A phenylalanine on one of the target's helices stood out in the binding site, where all three CDR loops of a nanobody (VHH) met it. The target was a bacterial addiction module antidote protein of the HigA family. All structures, and the direction of every change in binding, were computed, and none was checked by measurement.

Target sequence: MAMHNPPHPGEFIQATYMDPFDLNFRYLARQLDVAASTLNRVLKTQSGVSPEMALRLSKALGRSPESWLSM

Starting nanobody sequence: QVQLVESGGGLVQAGGSLRLSCAASGIDFSNNNMAWYRQDPGKQRALVARIGFMNVITYDDSVKGRFTISRDNAKNTVHLQMNSLKPEDTAVYYCNARDMDTGVHYWGQGTQVTVSS

Folding the sequences together gives this model.
């Protein structure tokens, strides 16, 4: 049985929020209250999200901060 | 200057295959969603396949399992492998790049795909 690994945060955000709702970096960065460059780095990094970013993602997109941190 | 140059279209018999290619220049390729759209006469362009900046892939249901989209960020190219072609796949196919920073779409000039029965 294949084990489900947690998705990369950038892949998850693109698949779940950006592509289905036609969002771009500027819009999402505004919702997260961060610079677009900061968002781009978070989306593309191989490391997980910081506790502060997890709180911002939870507020803007939903899910618990713990869910974002486990990615 | 943004340029998207499609190639690989043509005439093919039903059941055959074609590989479309799109070479992009003048864009920050790795920050673009890349896609193939098709256009039928008198209709709006419709998404066929998209491969996003994080390699998230979406297919229109009518092509799922028959078409495969891929991208090569080192070469600034996107491809559409079209297998098991049907006459209803006949259309002009357009390469599309969406700059994910600005949201702006860029379009190629299109390549004709014609599938004969």
């Amino acid at each position: 049985m294949a084990m489900h690994n947690p998705p990369h945060p950038g892949e998850f955000i693109q698949a779940t929020y950006m592509d289905p709702f036609d969002l771009n970096f500027r819009y999402l960065a505004r919702q997260l209250d961060v610079a677009a460059s900061t968002l781009n780095r978070v989306l593309k990094t191989q490391s997980g999200v910081s506790p502060e970013m997890a709180l911002r993602l939870s507020k803007a997109l939903g899910r618990s901060p713990e869910s974002w941190l486990s990615m | 200057q943004v340029q998207l140059v499609e190639s690989g279209g043509g005439l093919v018999q039903a059941g055959g295959s074609l590989r479309l290619s799109c070479a992009a220049s003048g864009i920050d390729f790795s920050n673009n969603n890349m896609a193939w759209y098709r256009q039928d006469p008198g209709k709006q362009r419709a998404l066929v396949a998209r491969i996003g900046f994080m390699n998230v892939i979406t297919y229109d249901d009518s092509v799922k399992g028959r078409f495969t989209i891929s991208r090569d960020n080192a070469k600034n190219t996107v491809h559409l492998q079209m297998n098991s072609l049907k006459p209803e796949d006949t259309a002009v196919y357009y390469c599309n790049a969406r700059d994910m920073d600005t949201g702006v779409h860029y379009w190629g000039q299109g390549t004709q795909v014609t599938v004969s029965s």

Residues were numbered sequentially along each chain, without an antibody numbering scheme. The phenylalanine, target F25, followed a loop containing the acidic D19 and D22, and the site also included the basic R26 and K44 on helices. Each mutation was made in the nanobody and compared with the running best, initially the starting design.

The R98Y mutation replaced a CDR3 arginine that lay against target D22 and formed a salt bridge with it. In the prediction, R98Y seemed to diminish affinity. The tyrosine hydrogen-bonded to the D22 backbone and rested against D22 and N24, while binder M100 and D101 gained contact with target N24 and F25, respectively. These additions apparently did not make up for the lost charge pair.

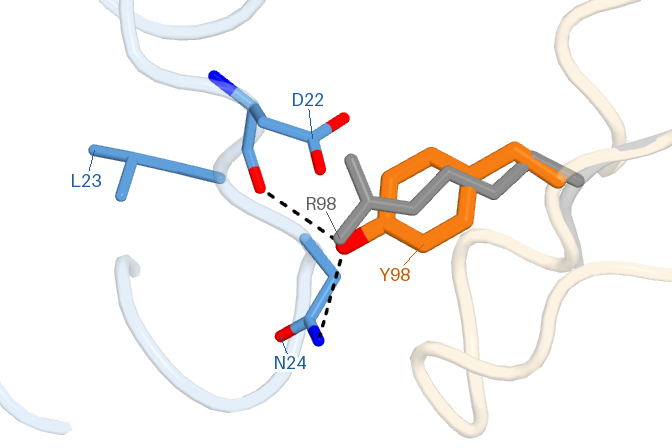
R98Y beside target D22, L23 and N24, with the old side chain in gray, the new one in orange and target residues in blue. In every panel, a dashed line is a polar contact in that particular model; a bond that most other predictions lack is treated as absent in the text.

G52T added a branched side chain to a CDR2 glycine that only grazed target Q14. With G52T, the binder was predicted to grip the target far worse. The mutant could not be placed reliably on the target, so no contacts explained the loss. Threonine may have crowded the interface or disfavored a backbone shape open to glycine.

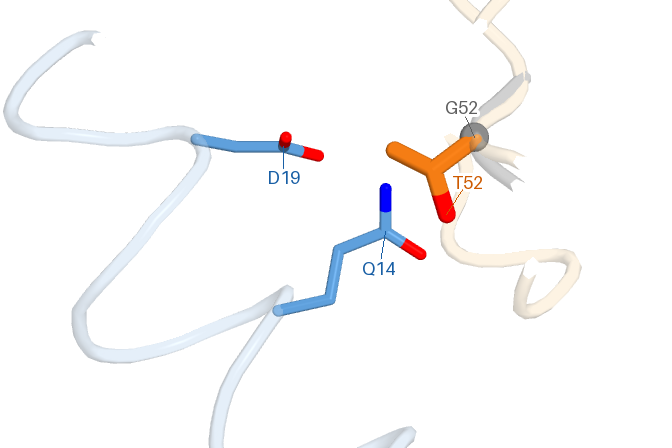
G52T overlaid on the earlier design's pose, with target Q14 and D19.

N31S shortened a CDR1 asparagine that leaned on target F25 and hydrogen-bonded to N40 and K44. In silico, the mutant's affinity declined relative to the running best. Serine kept only the bond to K44, which suggested that the longer amide was needed to reach F25 and N40 as well.

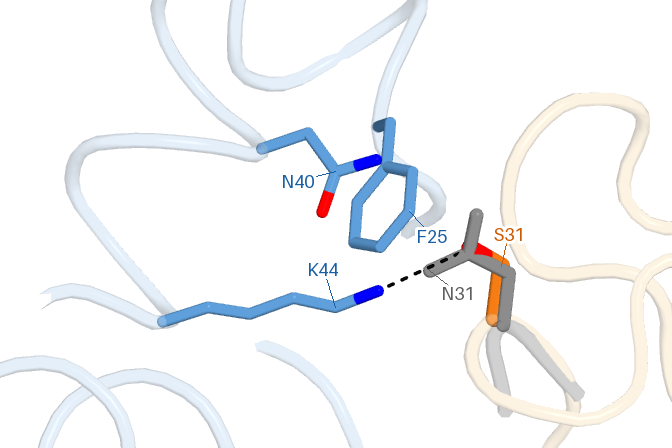
N31S with target F25, N40 and K44.

D101I exchanged a CDR3 aspartate, which held target R26 through a salt bridge and a backbone hydrogen bond, for a hydrophobic residue. When this mutation was made, binding was expected to be poorer. Isoleucine settled against target F25, and both links to R26 disappeared. The new nonpolar contact was probably worth less than the pairing with arginine.

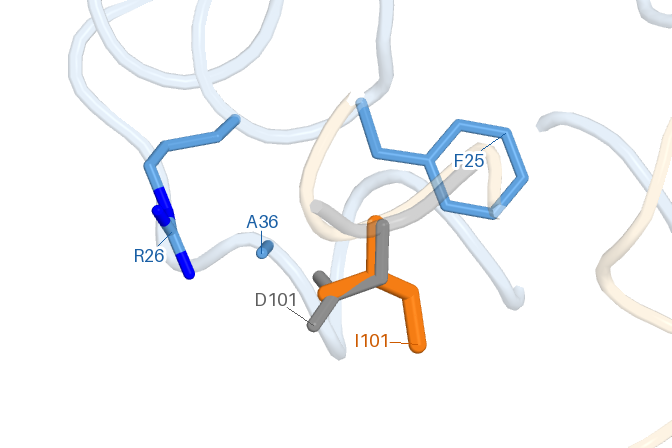
D101I with target F25, R26 and A36.

D101G removed the side chain of the same aspartate, the charged partner of target R26. The upshot for this mutant was weaker predicted binding. Glycine only brushed target N24, F25 and R26, and binder N31 lost its hydrogen bond to target N40. Since both a bulky and a minimal replacement fell short, the missing carboxylate was the likely common cause.

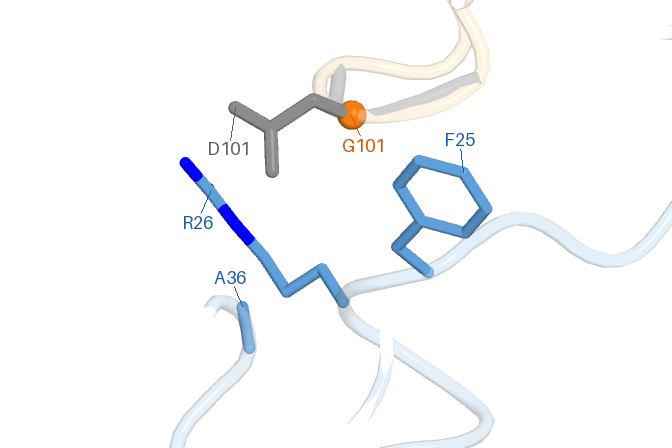
D101G with target F25, R26 and A36.

R98G stripped away the CDR3 side chain that paired with target D22. This seemed to diminish the computed affinity sharply, and no dependable model of the complex emerged. Glycine offered neither the charge of arginine nor the packing that tyrosine had retained, and it may also have loosened the loop.

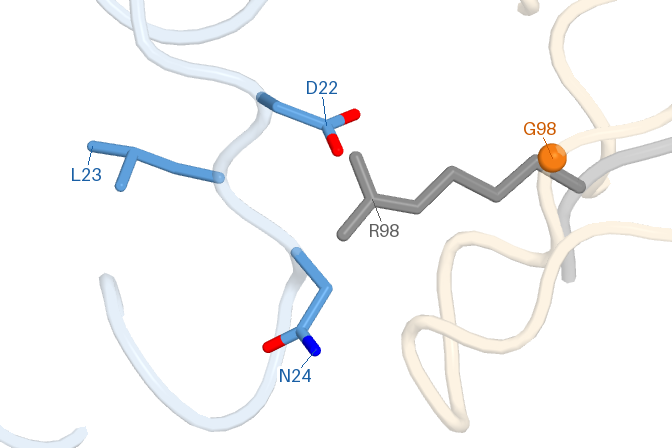
R98G with target D22, L23 and N24.

F53T put a small polar residue in place of the CDR2 phenylalanine nestled among target Q14, M18, F25 and L43. With F53T, the modelled binder held the target far less well. It shifted position, and T53 made a backbone hydrogen bond with target D19. Binder N31 lost its bonds to target N40 and K44, binder N33 switched from target Q14 to D22, and binder R50 and M54 gained contact with target D22 and Q14, respectively. The ring had probably fixed the nanobody's orientation by filling a largely hydrophobic pocket.

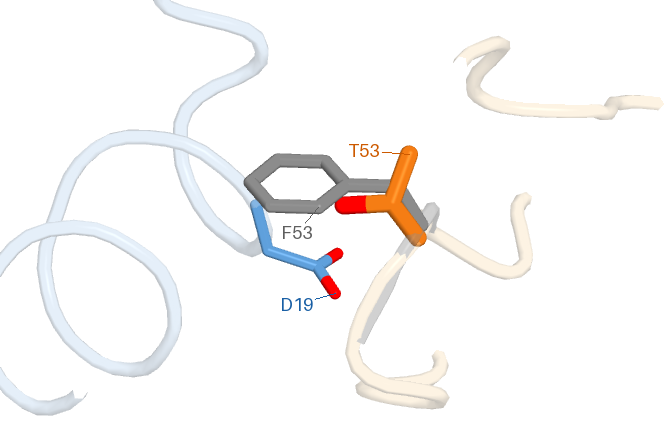
F53T with target D19, the earlier binder superimposed on the new pose.

F53L kept that position hydrophobic but removed the aromatic ring that met target Q14, M18, F25 and L43. In silico, affinity fell far below that of the running best. The binding geometry was too uncertain to interpret. Hydrophobicity alone appeared insufficient, perhaps because leucine lacked the reach and flat face of phenylalanine.

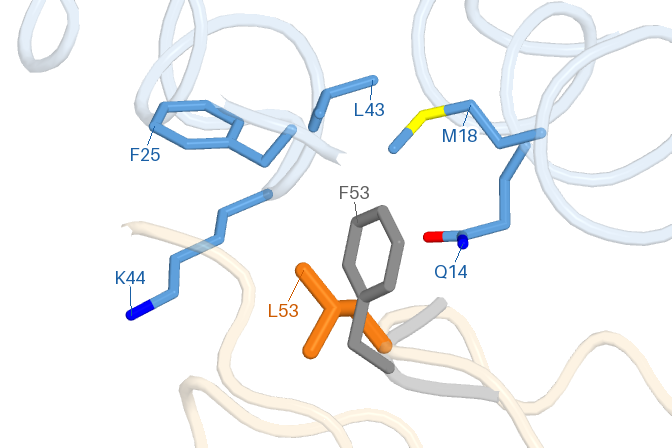
F53L with target Q14, M18, F25, L43 and K44.

R50N replaced the CDR2 arginine that rested on target D19 and formed a salt bridge with it. Once this mutation was made, binding was predicted to be much poorer. No trustworthy arrangement of the two proteins was found. A short, neutral amide presumably could not stand in for a long, positive side chain at this acidic loop.

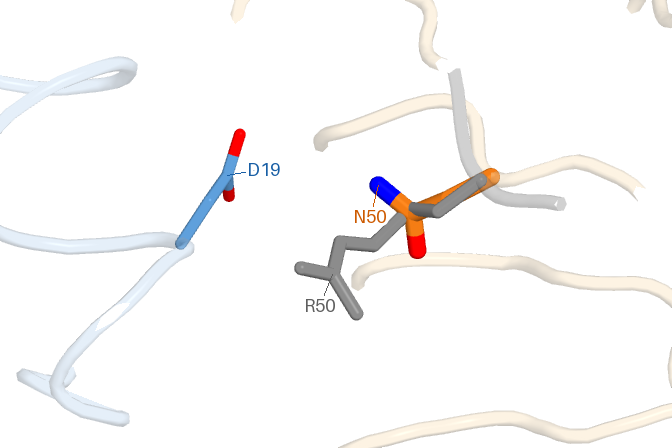
R50N with target D19.

G103H introduced an imidazole ring at a CDR3 glycine that made only glancing contact with target N24. The result was a mutant computed to bind far worse. Its position on the target remained unresolved, although a ring this large may have been hard to accommodate beside the target loop.

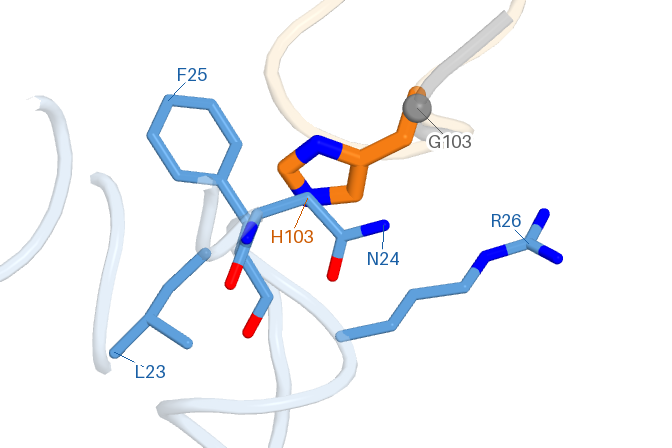
G103H overlaid on the earlier design's pose, with target L23, N24, F25 and R26.

V56T swapped a methyl group for a hydroxyl on the CDR2 valine that sat against target E11, Q14 and A15. The mutation seemed to reduce predicted affinity greatly, and the mutant had no well-defined bound position. Because valine and threonine are nearly the same shape, the cost of burying a polar group against the helix was a plausible cause.

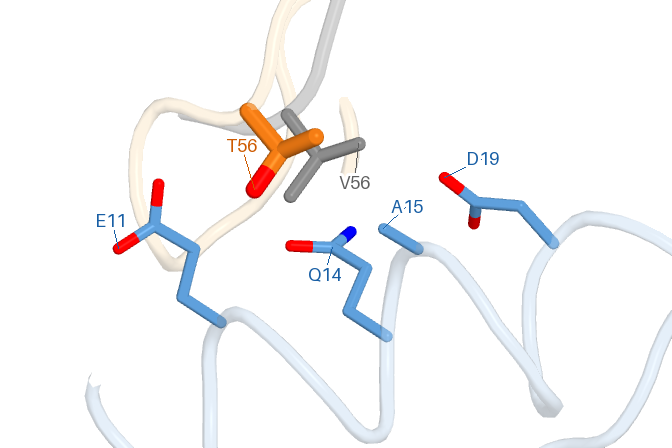
V56T with target E11, Q14, A15 and D19.

M100I altered the CDR3 methionine that lay against target F25 and shared a backbone-to-backbone hydrogen bond with it. With M100I, the binder's predicted grip was far weaker. No reliable contacts could be assigned. Isoleucine branches next to the main chain, so it may have disturbed both the backbone pairing and the fit that flexible methionine allowed.

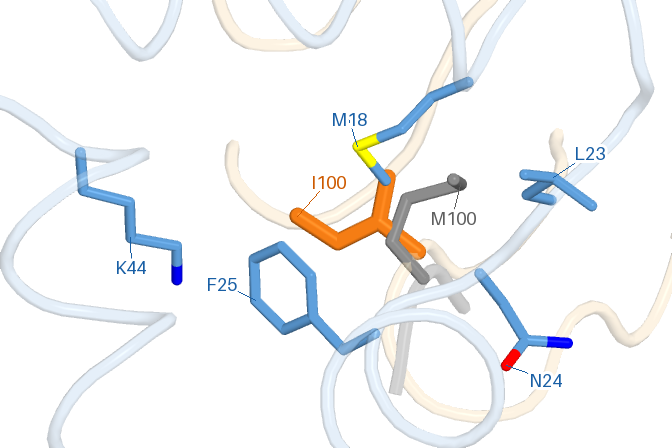
M100I with target M18, L23, N24, F25 and K44.

R98I placed a branched hydrocarbon where arginine had formed its salt bridge with target D22. In silico, affinity declined steeply relative to the running best, and the complex could not be modelled with confidence. Tyrosine, glycine and isoleucine all lacked the positive charge. Tyrosine may have lost least because it could still reach the target loop and hydrogen-bond to it.

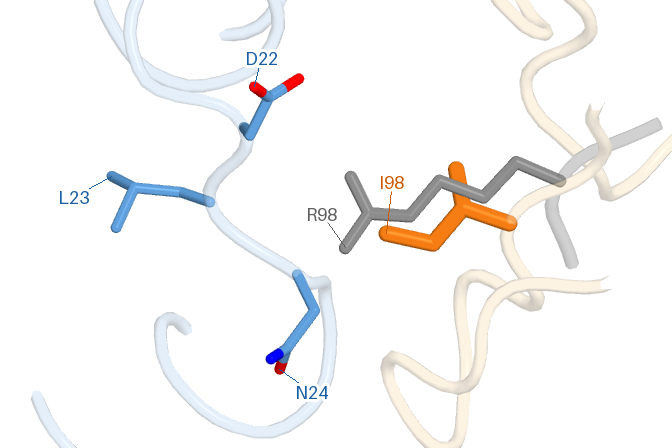
R98I with target D22, L23 and N24.

N31G deleted the CDR1 side chain that touched target F25, N40 and K44. When it was made, binding was expected to be poorer. Glycine kept no persistent contact with the target. Together with N31S, this suggested that the full asparagine side chain contributed to the interface.

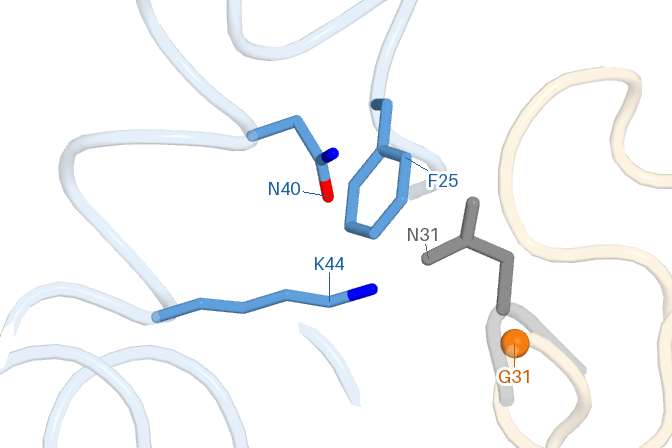
N31G with target F25, N40 and K44.

M54T changed a CDR2 methionine that contacted target G10, E11 and K44 and made a backbone hydrogen bond with Q14. On balance, this mutant was predicted to bind about as well as the running best. Threonine lost K44 but kept the other contacts, and it added packing and a further hydrogen bond with Q14. Gains and losses plausibly cancelled, and the mutation was not carried forward.

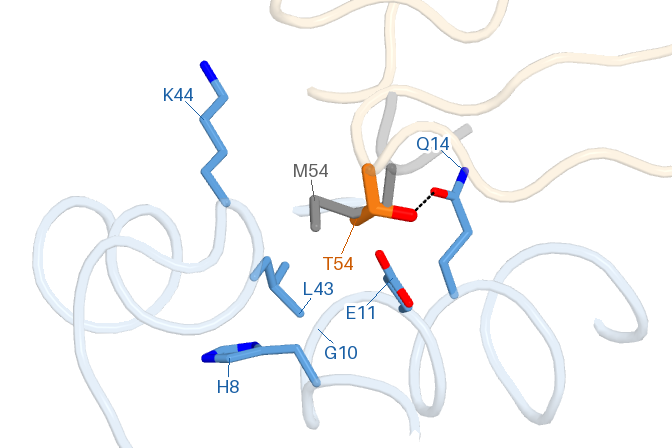
M54T with target H8, G10, E11, Q14, L43 and K44.

S30D brought a negative charge to a CDR1 serine that only skimmed target K44. The mutation seemed to enhance predicted affinity, and this mutant became the running best. The aspartate made no stable contact with the target, so direct interactions did not explain the gain. Longer-range attraction to K44 or an effect on the shape of CDR1 was possible.

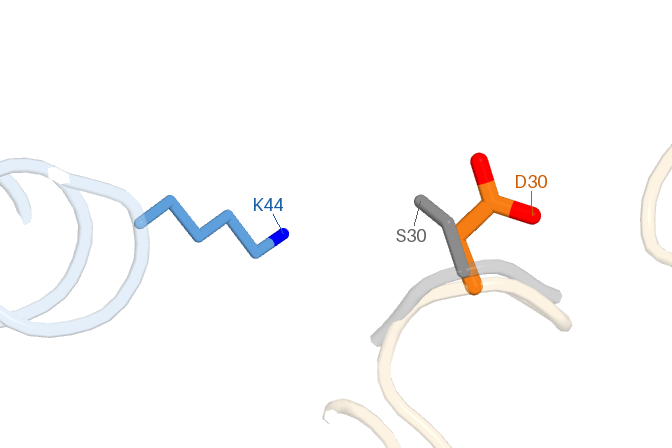
S30D with target K44.

F53A, made in the design carrying S30D, trimmed to a methyl group the side chain lodged among target Q14, M18, F25 and L43. With F53A, the binder was computed to hold the target far worse. The prediction did not settle on a bound arrangement. Alanine probably left the pocket unfilled, consistent with the large losses for threonine and leucine.

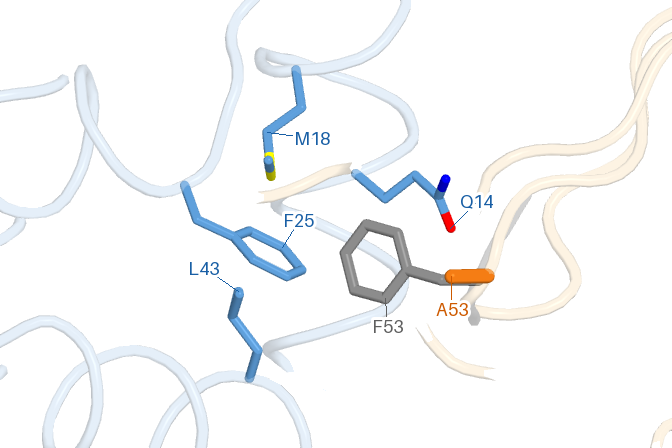
F53A overlaid on the earlier design's pose, with target Q14, M18, F25 and L43.

G103S, also made alongside S30D, added a small hydroxyl side chain to the CDR3 glycine at the edge of target N24. In silico, affinity improved over the running best, and the mutation was kept. Serine hydrogen-bonded to N24, and binder R98 gained a hydrogen bond to the backbone of target L23. Binder D101 lost its backbone hydrogen bond with target R26 but retained the salt bridge. The position apparently had room for a small polar group, though not for the ring of histidine.

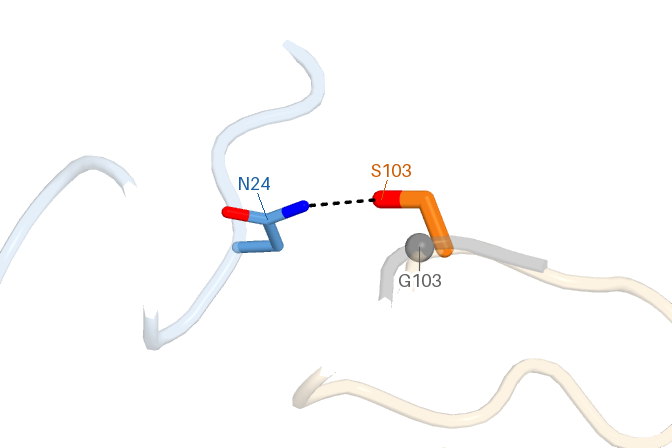
G103S with target N24.

The best design overall combined S30D and G103S. It was predicted to bind far better than the starting nanobody, and its interface was modelled with confidence.

Final nanobody sequence: QVQLVESGGGLVQAGGSLRLSCAASGIDFDNNNMAWYRQDPGKQRALVARIGFMNVITYDDSVKGRFTISRDNAKNTVHLQMNSLKPEDTAVYYCNARDMDTSVHYWGQGTQVTVSS

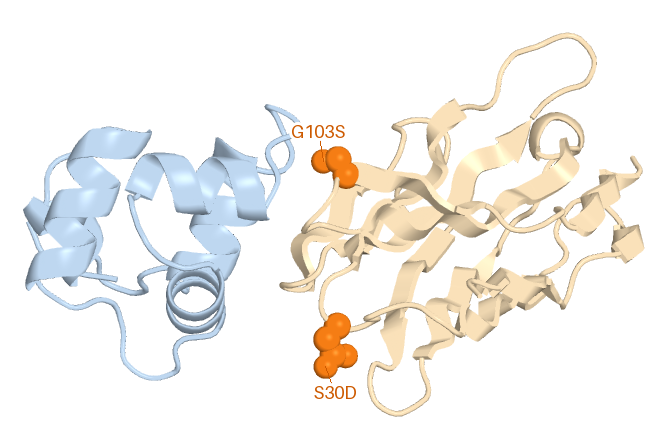
The whole final complex, with the target in pale blue, the binder in pale orange and the side chains that differ from the start as orange spheres.

Taken together, the predictions favored a hydrophobic center flanked by matched charges. The center called for phenylalanine at binder position 53, set among target Q14, M18, F25 and L43. It was supported by a flexible methionine at position 100 against target F25 and a nonpolar valine at position 56 against target E11, Q14 and A15. Around it, the models preferred arginines at binder positions 50 and 98 for target D19 and D22, an aspartate at 101 for target R26, and an asparagine at 31 for target N40 and K44. Binder N33 bonded to target Q14 and D19 but was never varied.

The predicted gains came from small polar or acidic side chains at binder positions that had scarcely engaged the target, namely serine at 103 and aspartate at 30, while position 54 accepted either methionine or threonine. The predictions argued against removing any of the salt bridges, shrinking the side chains at 31 or 53, making 56 polar, introducing a beta-branched residue at 52 or 100, or placing a bulky ring at 103.